# Designing a minibinder against a RelE/ParE family toxin

Let's begin with a tyrosine. It sat on a helix of our target, a type II toxin-antitoxin system RelE/ParE family toxin from Alphaproteobacteria, and one helix of an 89-residue minibinder lay against its ring.

Here is the target, possibly one domain of the protein: MTKRYRTTREAENDIIRLYLEGYERFGPNQADVYAAGLIAAIEMLAEHPTMVRERRELKPPVRIHRYGSHVIVYMIEDQGIAILRVRYGRENWSGDPLGRRNT

And here is the starting binder: MKEVMEFVEEAEKEGITFPKQMQLLQLQKKIKKYEKIFKESLKAIHKAVEKFKKKMKKGKGLDEDEEIDKLRKVLRKIGKKSVKKVRAA

Structure prediction before any mutation:
Amino acid sequence: MTKRYRTTREAENDIIRLYLEGYERFGPNQADVYAAGLIAAIEMLAEHPTMVRERRELKPPVRIHRYGSHVIVYMIEDQGIAILRVRYGRENWSGDPLGRRNT
Amino acid sequence: MKEVMEFVEEAEKEGITFPKQMQLLQLQKKIKKYEKIFKESLKAIHKAVEKFKKKMKKGKGLDEDEEIDKLRKVLRKIGKKSVKKVRAA
């Protein structure tokens, strides 16, 4: 049974932002490769949702998985995972994991 | 992938007969059709990104978050067209 994932509107926009940045800095081919790899990482998290511990010290508690220069912020749902944000890894996401500012 | 796995399972059960080998040619043709559709989709995505970049360079006072949200909707439209083409193929 394949586990499902969904992205919030905010997470989808985060992915678009990182795509645009990679496109500008490294060109379309590298942006395509990085974004596809990010999606593959999300699919892996959906397959093994508990392999990353829940960070109960964060507000709200979420699970954090690093991919390249970014971190994937997600939570487990009944039928899979919800991707809440994709943050740049050097941001202070530990103080504000869902971010009040876009990355 | 389901279609490929069904082929593998049938071939293991029945053996690799000449008709099964010719079935690989039909599968290859379908894969080529999908590749063309996705290549065109990716070109459309790149064009949408280039249009966005030009708009942001020329525009003053544009809200980046609002413009990214508009781009999201454009990208979703491109994706819907590709899915339609795959289903028709």
């Amino acid at each position: 049974m394949t586990k499902r994932y969904r992205t919030t509107r905010e997470a989808e926009n985060d992915i678009i932002r990182l795509y645009l940045e990679g496109y500008e800095r490294f060109g379309p081919n590298q942006a395509d490769v990085y974004a596809a790899g990010l999606i593959a990482a999300i699919e892996m998290l959906a397959e093994h949702p508990t392999m990353v511990r829940e960070r109960r010290e964060l507000k709200p508690p979420v699970r954090i998985h690093r991919y390249g220069s970014h971190v994937i912020v997600y939570m487990i749902e009944d039928q899979g995972i919800a991707i809440l944000r994709v943050r740049y890894g050097r941001e202070n996401w530990s103080g504000d994991p869902l971010g009040r500012r876009n990355t | 992938m389901k279609e490929v796995m069904e082929f593998v399972e049938e071939a293991e059960k029945e053996g690799i007969t000449f008709p099964k080998q010719m079935q690989l040619l039909q599968l290859q043709k379908k894969i080529k059709k999908y590749e063309k559709i996705f290549k065109e989709s990716l070109k459309a995505i790149h064009k949408a990104v280039e249009k966005f970049k030009k708009k942001m360079k020329k525009g003053k006072g544009l809200d980046e978050d609002e413009e990214i949200d508009k781009l999201r909707k454009v990208l979703r439209k491109i994706g819907k067209k590709s899915v339609k083409k795959v289903r028709a193929a």

Every structure and binding verdict here was computed, with no experiment behind it.

That tyrosine was the target's Y23. Binder helix 3 covered it and neighboring Y19 and L20, while helix 4 crossed the target's I16 and met its charged R9, E12 and R17. Each step made swaps in the best design so far, the current lead.

## 1. K53->Q, L75->F, S82->T

The modeled complex suggested that K53->Q, L75->F and S82->T together tightened binding. Binder position 53 gave up a salt bridge to the target's E24, leaving only glancing contacts. F75, on helix 4, met the target's I16 as leucine had, and position 82 stayed clear. A larger hydrophobic surface at 75 may have helped, but no swap was isolated. All three were carried forward.

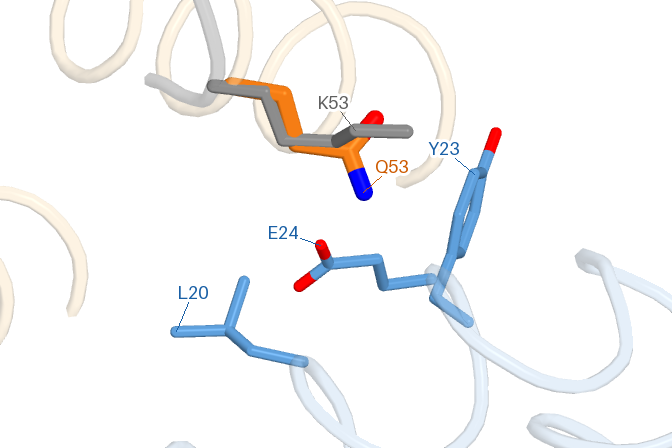
K53->Q beside the target's L20, Y23 and E24, with the old side chain gray, the new one orange and target residues blue. The close-ups each come from a single predicted structure, whose polar contacts are dashed; the text follows the consensus of the predictions, so the two can differ.

## 2. L42->V, V49->I

With L42->V and V49->I on helix 3, the predicted grip was looser than before. The shorter V42 hardly reached the target's D32. I49 met the same target residues as valine, Y19, L20 and Y23, and binder H46 gained a hydrogen bond to that Y19. Lost reach or crowding could have been responsible. The current lead stood.

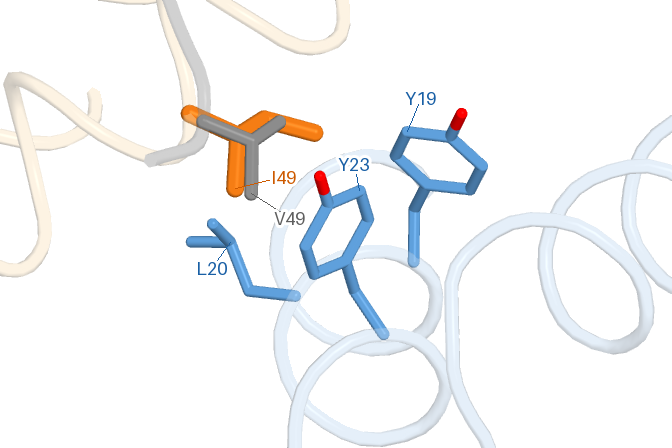
V49->I among the target's Y19, L20 and Y23.

## 3. Q53->F, R72->H

Should the binder carry Q53->F and R72->H, the prediction ran, its affinity would fall. F53 lay more fully against the target's L20, Y23 and E24. H72 hydrogen-bonded to the target's E12 and escaped the like charge of R9, but also stopped resting against R9. Perhaps arginine's reach outweighed that repulsion. Neither swap was kept.

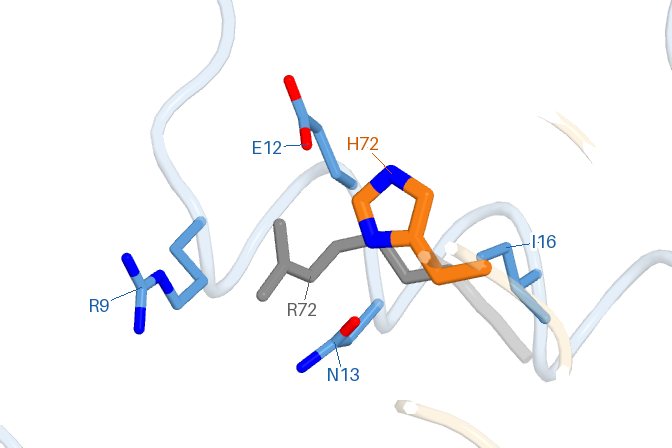
R72->H with the target's R9, E12, N13 and I16.

## 4. E64->R, D65->A

Relative to the current lead, E64->R with D65->A seemed to disfavor the modeled complex strongly. Alanine erased binder D65's salt bridge to the target's R17. Position 64, previously out of contact, merely brushed the target's L20 and E21. Removing two acids and adding a base near a target arginine probably spoiled the charge match. Both were dropped.

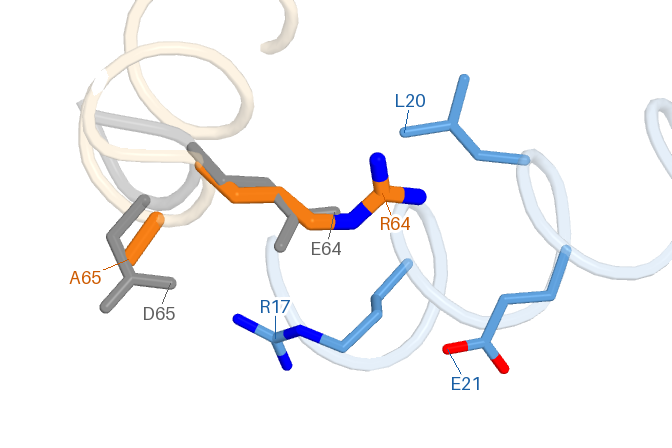
D65->A and E64->R near the target's R17, L20 and E21.

## 5. I68->L, L71->F, R72->Y

After I68->L, L71->F and R72->Y, the predicted interface was plausibly far less stable. Binder I68 had nestled among the target's N13, I16, R17 and L20; leucine only grazed the last two. F71 added contact with the target's I16, and Y72 hydrogen-bonded to R17 but left R9 and E12. Binder D65 lost its salt bridge and D69 its hydrogen bond to the target's N13, so helix 4 may have been unseated. The current lead stayed.

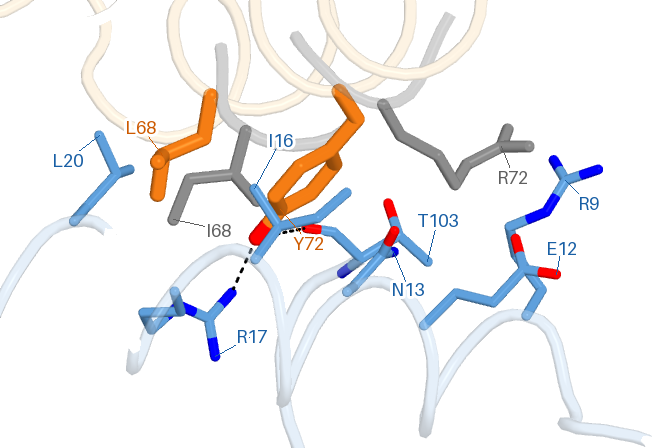
R72->Y and I68->L with target residues including R9, E12, N13, I16, R17 and L20.

## 6. Q21->L, Q26->G

Modeling suggested that Q21->L and Q26->G, on helix 2, tightened binding. Neither position held a steady target contact before or after. Nearby, however, binder T17 and F18 settled against the target's E12, with F18 adding a backbone hydrogen bond. The swaps may have changed how helix 2 sat. This became the current lead.

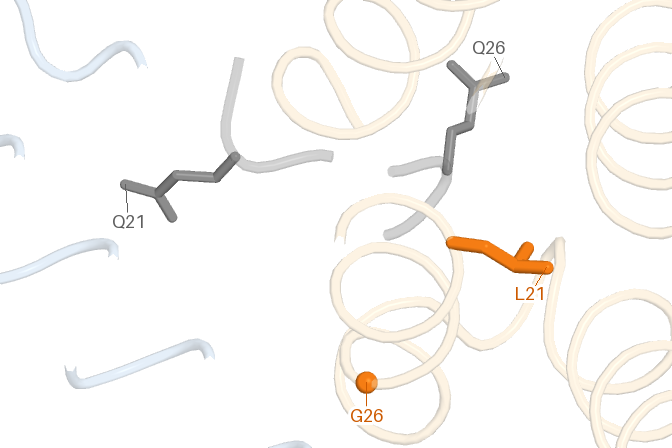
Q21->L and Q26->G, with the old binder laid onto the new pose and no target residue close enough to draw.

## 7. I45->L, Q53->L

The I45->L, Q53->L variant's predicted grip was about as tight as before. Either isomer at binder position 45 met the target's Y19. Q53, by now hydrogen-bonded to the backbone of the target's L20, gave way to nonpolar contact with Y23 and E24. Binder P19 and L42 lost contact with the target's E12 and D32, respectively. Gains and losses may have balanced, and the current lead remained.

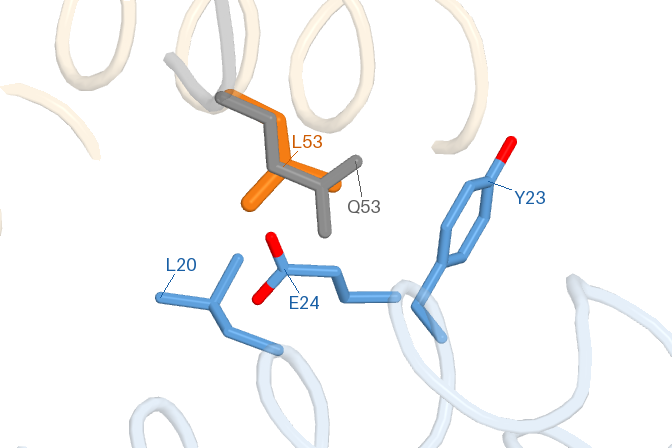
Q53->L beside the target's L20, Y23 and E24.

## 8. E64->Q, I68->F, F75->W

With E64->Q, I68->F and F75->W, affinity was expected to fall. Q64 stayed out of contact, F68 kept isoleucine's neighbors, and W75 reached the target's Y19 as well as I16. But, as in step 5, binder D65 and D69 lost their bonds to the target's R17 and N13. Binder P19 also left the target's I39. Changing I68 may again have upset the polar network around it. Nothing was kept.

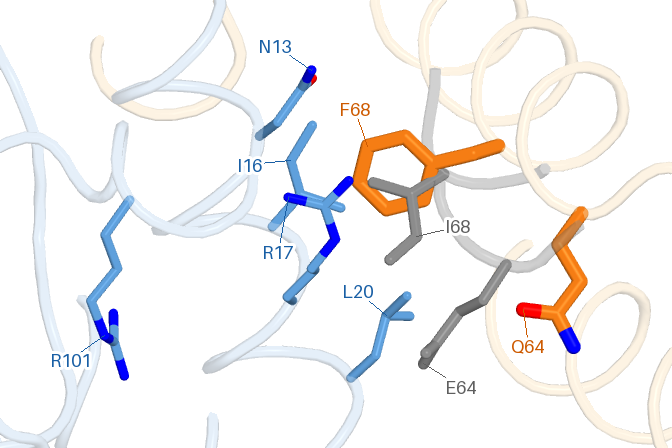
I68->F and E64->Q with the target's N13, I16, R17, L20 and R101.

## 9. K20->Q, E50->R

Against the current lead, K20->Q and E50->R seemed to leave predicted complex formation unaffected. Binder position 20 drew back from the target's Y5, and H46 and R72 each lost a hydrogen bond. R50 both touched and hydrogen-bonded to the target's Y23, just as glutamate had. That tyrosine apparently accepted a long polar partner of either charge. The swaps were set aside.

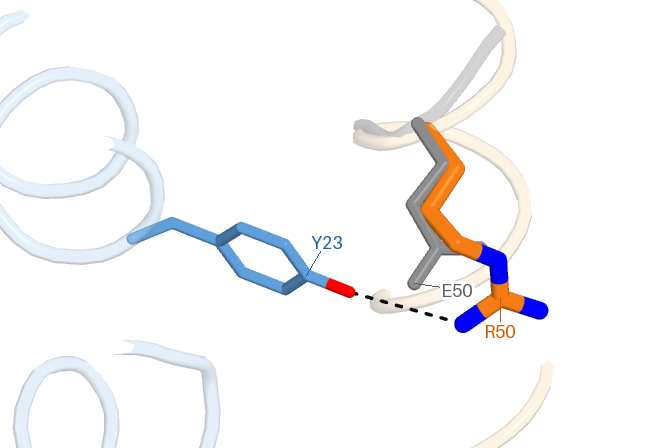
E50->R against the target's Y23.

## 10. Q23->L, I68->Y, R76->E

Following Q23->L, I68->Y and R76->E, the modeled interface was plausibly less stable. Leucine could not make binder Q23's hydrogen bonds to the target's Y5 and E43. Y68 hydrogen-bonded to the target's R17, but binder D65's salt bridge disappeared again. E76 replaced attraction to the target's E12 with repulsion. Any of these could have hurt, and none was retained.

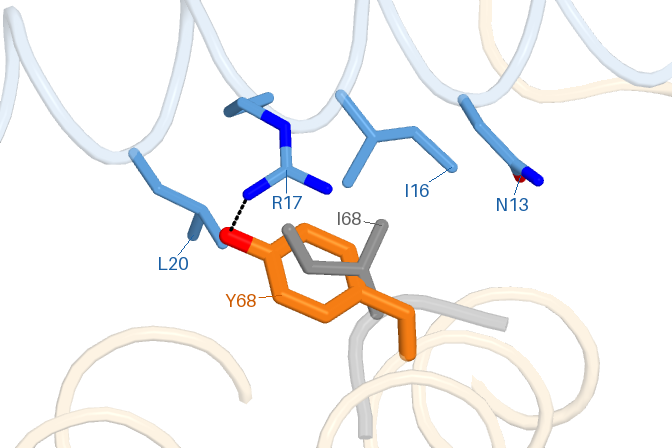
I68->Y among the target's N13, I16, R17 and L20.

## 11. K20->V, R72->E

The prediction for K20->V with R72->E pointed to much looser binding. No reliable pose emerged, so there were no new contacts to read. Binder K20 had rested on the target's Y5, and R72 had spanned its R9, E12, N13 and I16. An acid at 72 might suit R9 yet repel E12, though that is only a guess. The current lead was unchanged.

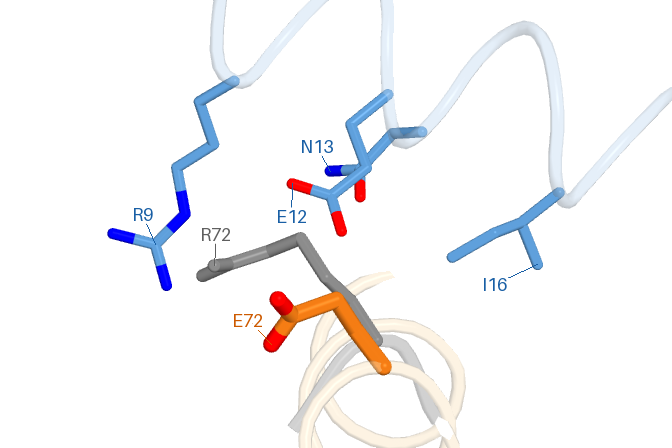
R72->E with the target's R9, E12, N13 and I16.

## 12. F7->L, Q28->L

The F7->L, Q28->L variant had a tighter predicted grip than before. These positions, on helices 1 and 2, made no steady target contact in either design, and binder M22 even lost touch with the target's Y19. The contacts did not explain the gain. Both swaps entered the current lead.

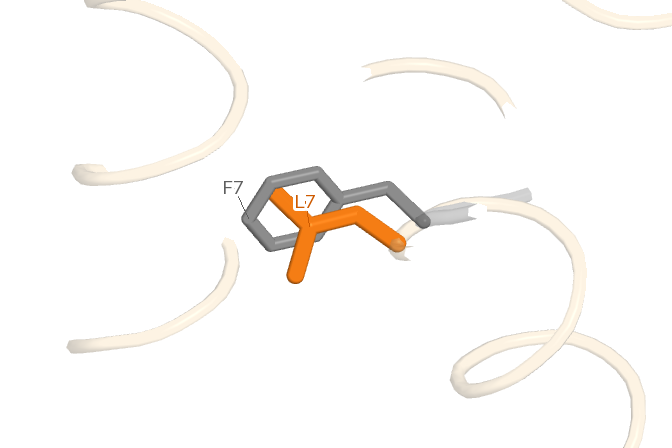
F7->L, with no target residue close enough to draw.

## 13. P19->A, F52->V

Were the binder to carry P19->A and F52->V, its computed affinity would hold steady. Binder P19 had fitted against the target's T7, I15 and I39, and F52 against L20; the smaller replacements only skimmed those surfaces. Evidently neither ring was indispensable in the model. The current lead kept both.

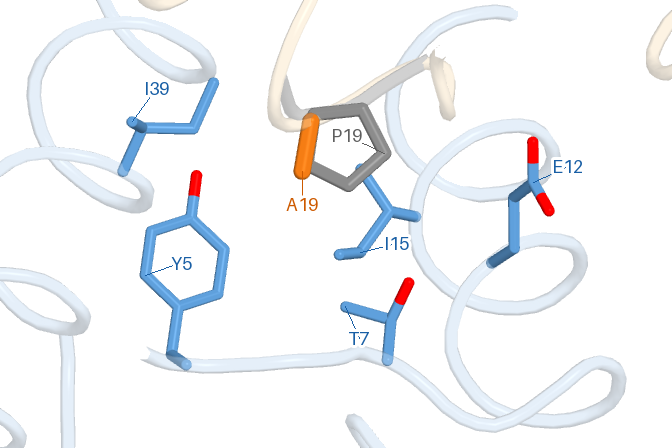
P19->A near the target's Y5, T7, E12, I15 and I39.

## 14. H46->W, Q53->Y

Compared with the current lead, H46->W and Q53->Y appeared to leave modeled complex formation much the same. Like histidine, W46 touched the target's Y23 and P28 and hydrogen-bonded to D32, but it traded a backbone hydrogen bond with Y23 for a bond to Y19. Y53 lay against the target's L20 and E24 and bonded to L20's backbone. There seemed to be room for larger rings but no reward, so neither was adopted.

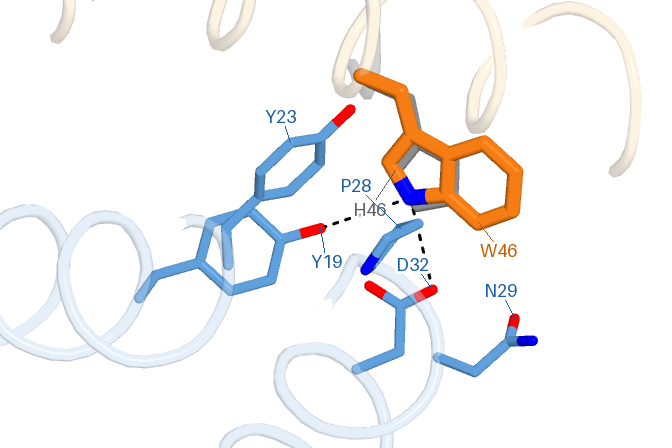
H46->W with the target's Y19, Y23, P28, N29 and D32.

## 15. M22->F, Q53->K

After M22->F and Q53->K, the predicted interface was plausibly as stable as before. F22 extended methionine's contact with the target's I39 to Y19, D32 and A35, and K53 restored the salt bridge to E24. Binder Q23 and H46 each lost a hydrogen bond, perhaps offsetting those gains. The current lead stood.

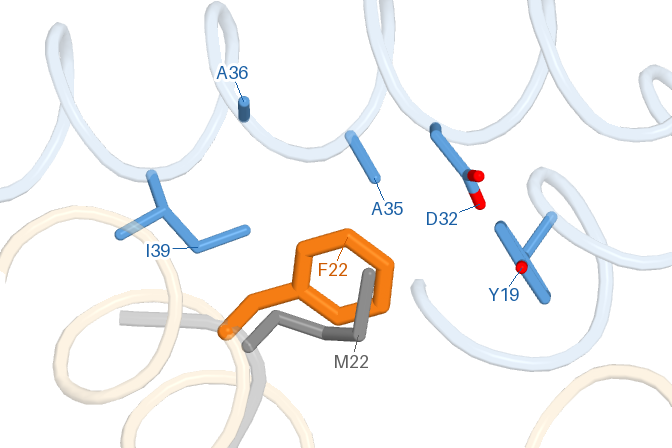
M22->F among the target's Y19, D32, A35, A36 and I39.

## 16. F52->E, Q53->A

The model suggested that F52->E with Q53->A did not change binding. E52 scarcely reached the target's L20, which binder L71 also left, but binder M56 came into contact with it, possibly compensating. A53 touched the target's E24. Neither swap was carried forward.

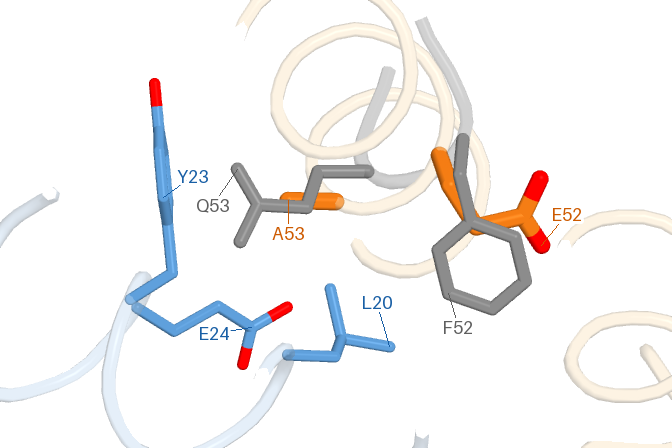
Q53->A and F52->E beside the target's L20, Y23 and E24.

## What this target wants

The best design came from step 12 and carried the swaps of steps 1, 6 and 12. Its interface was confidently modeled, and its predicted binding was far better than at the start.

Here is its sequence: MKEVMELVEEAEKEGITFPKLMQLLGLLKKIKKYEKIFKESLKAIHKAVEKFQKKMKKGKGLDEDEEIDKLRKVFRKIGKKTVKKVRAA

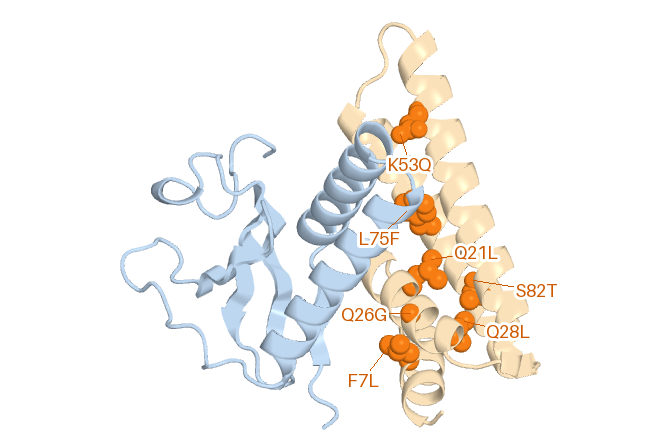
The whole final complex, with the target pale blue, the binder pale orange and side chains that differ from the start as orange spheres.

Swaps always came in groups, so lessons about single positions are inferences. On helix 4, the predictions favored isoleucine at 68 against the target's N13, R17 and L20, with hydrophobic L71 and F75 covering its L20 and I16. Around these they favored acids at 65 and 69, facing the target's R17 and R9, and arginines at 72 and 76, near its E12.

On helix 3, they favored aliphatic residues at 45 and 49 against the target's Y19, a hydrogen-bonding ring at 46, and a long polar side chain at 50 for its Y23. Positions 52 and 53 were permissive. On helix 2, the favored design placed F18 over the target's I15, I16 and Y19, a hydrophobic residue at 22 on its I39, and a glutamine at 23 bonding to its Y5 and E43. Positions outside the interface were worth varying too.

The predictions argued against replacing binder I68 or R72, stripping the acids from 64 and 65, or putting an acid opposite the target's E12. Nor did they favor bulk for its own sake, least of all when helix 4 lost polar contacts in exchange.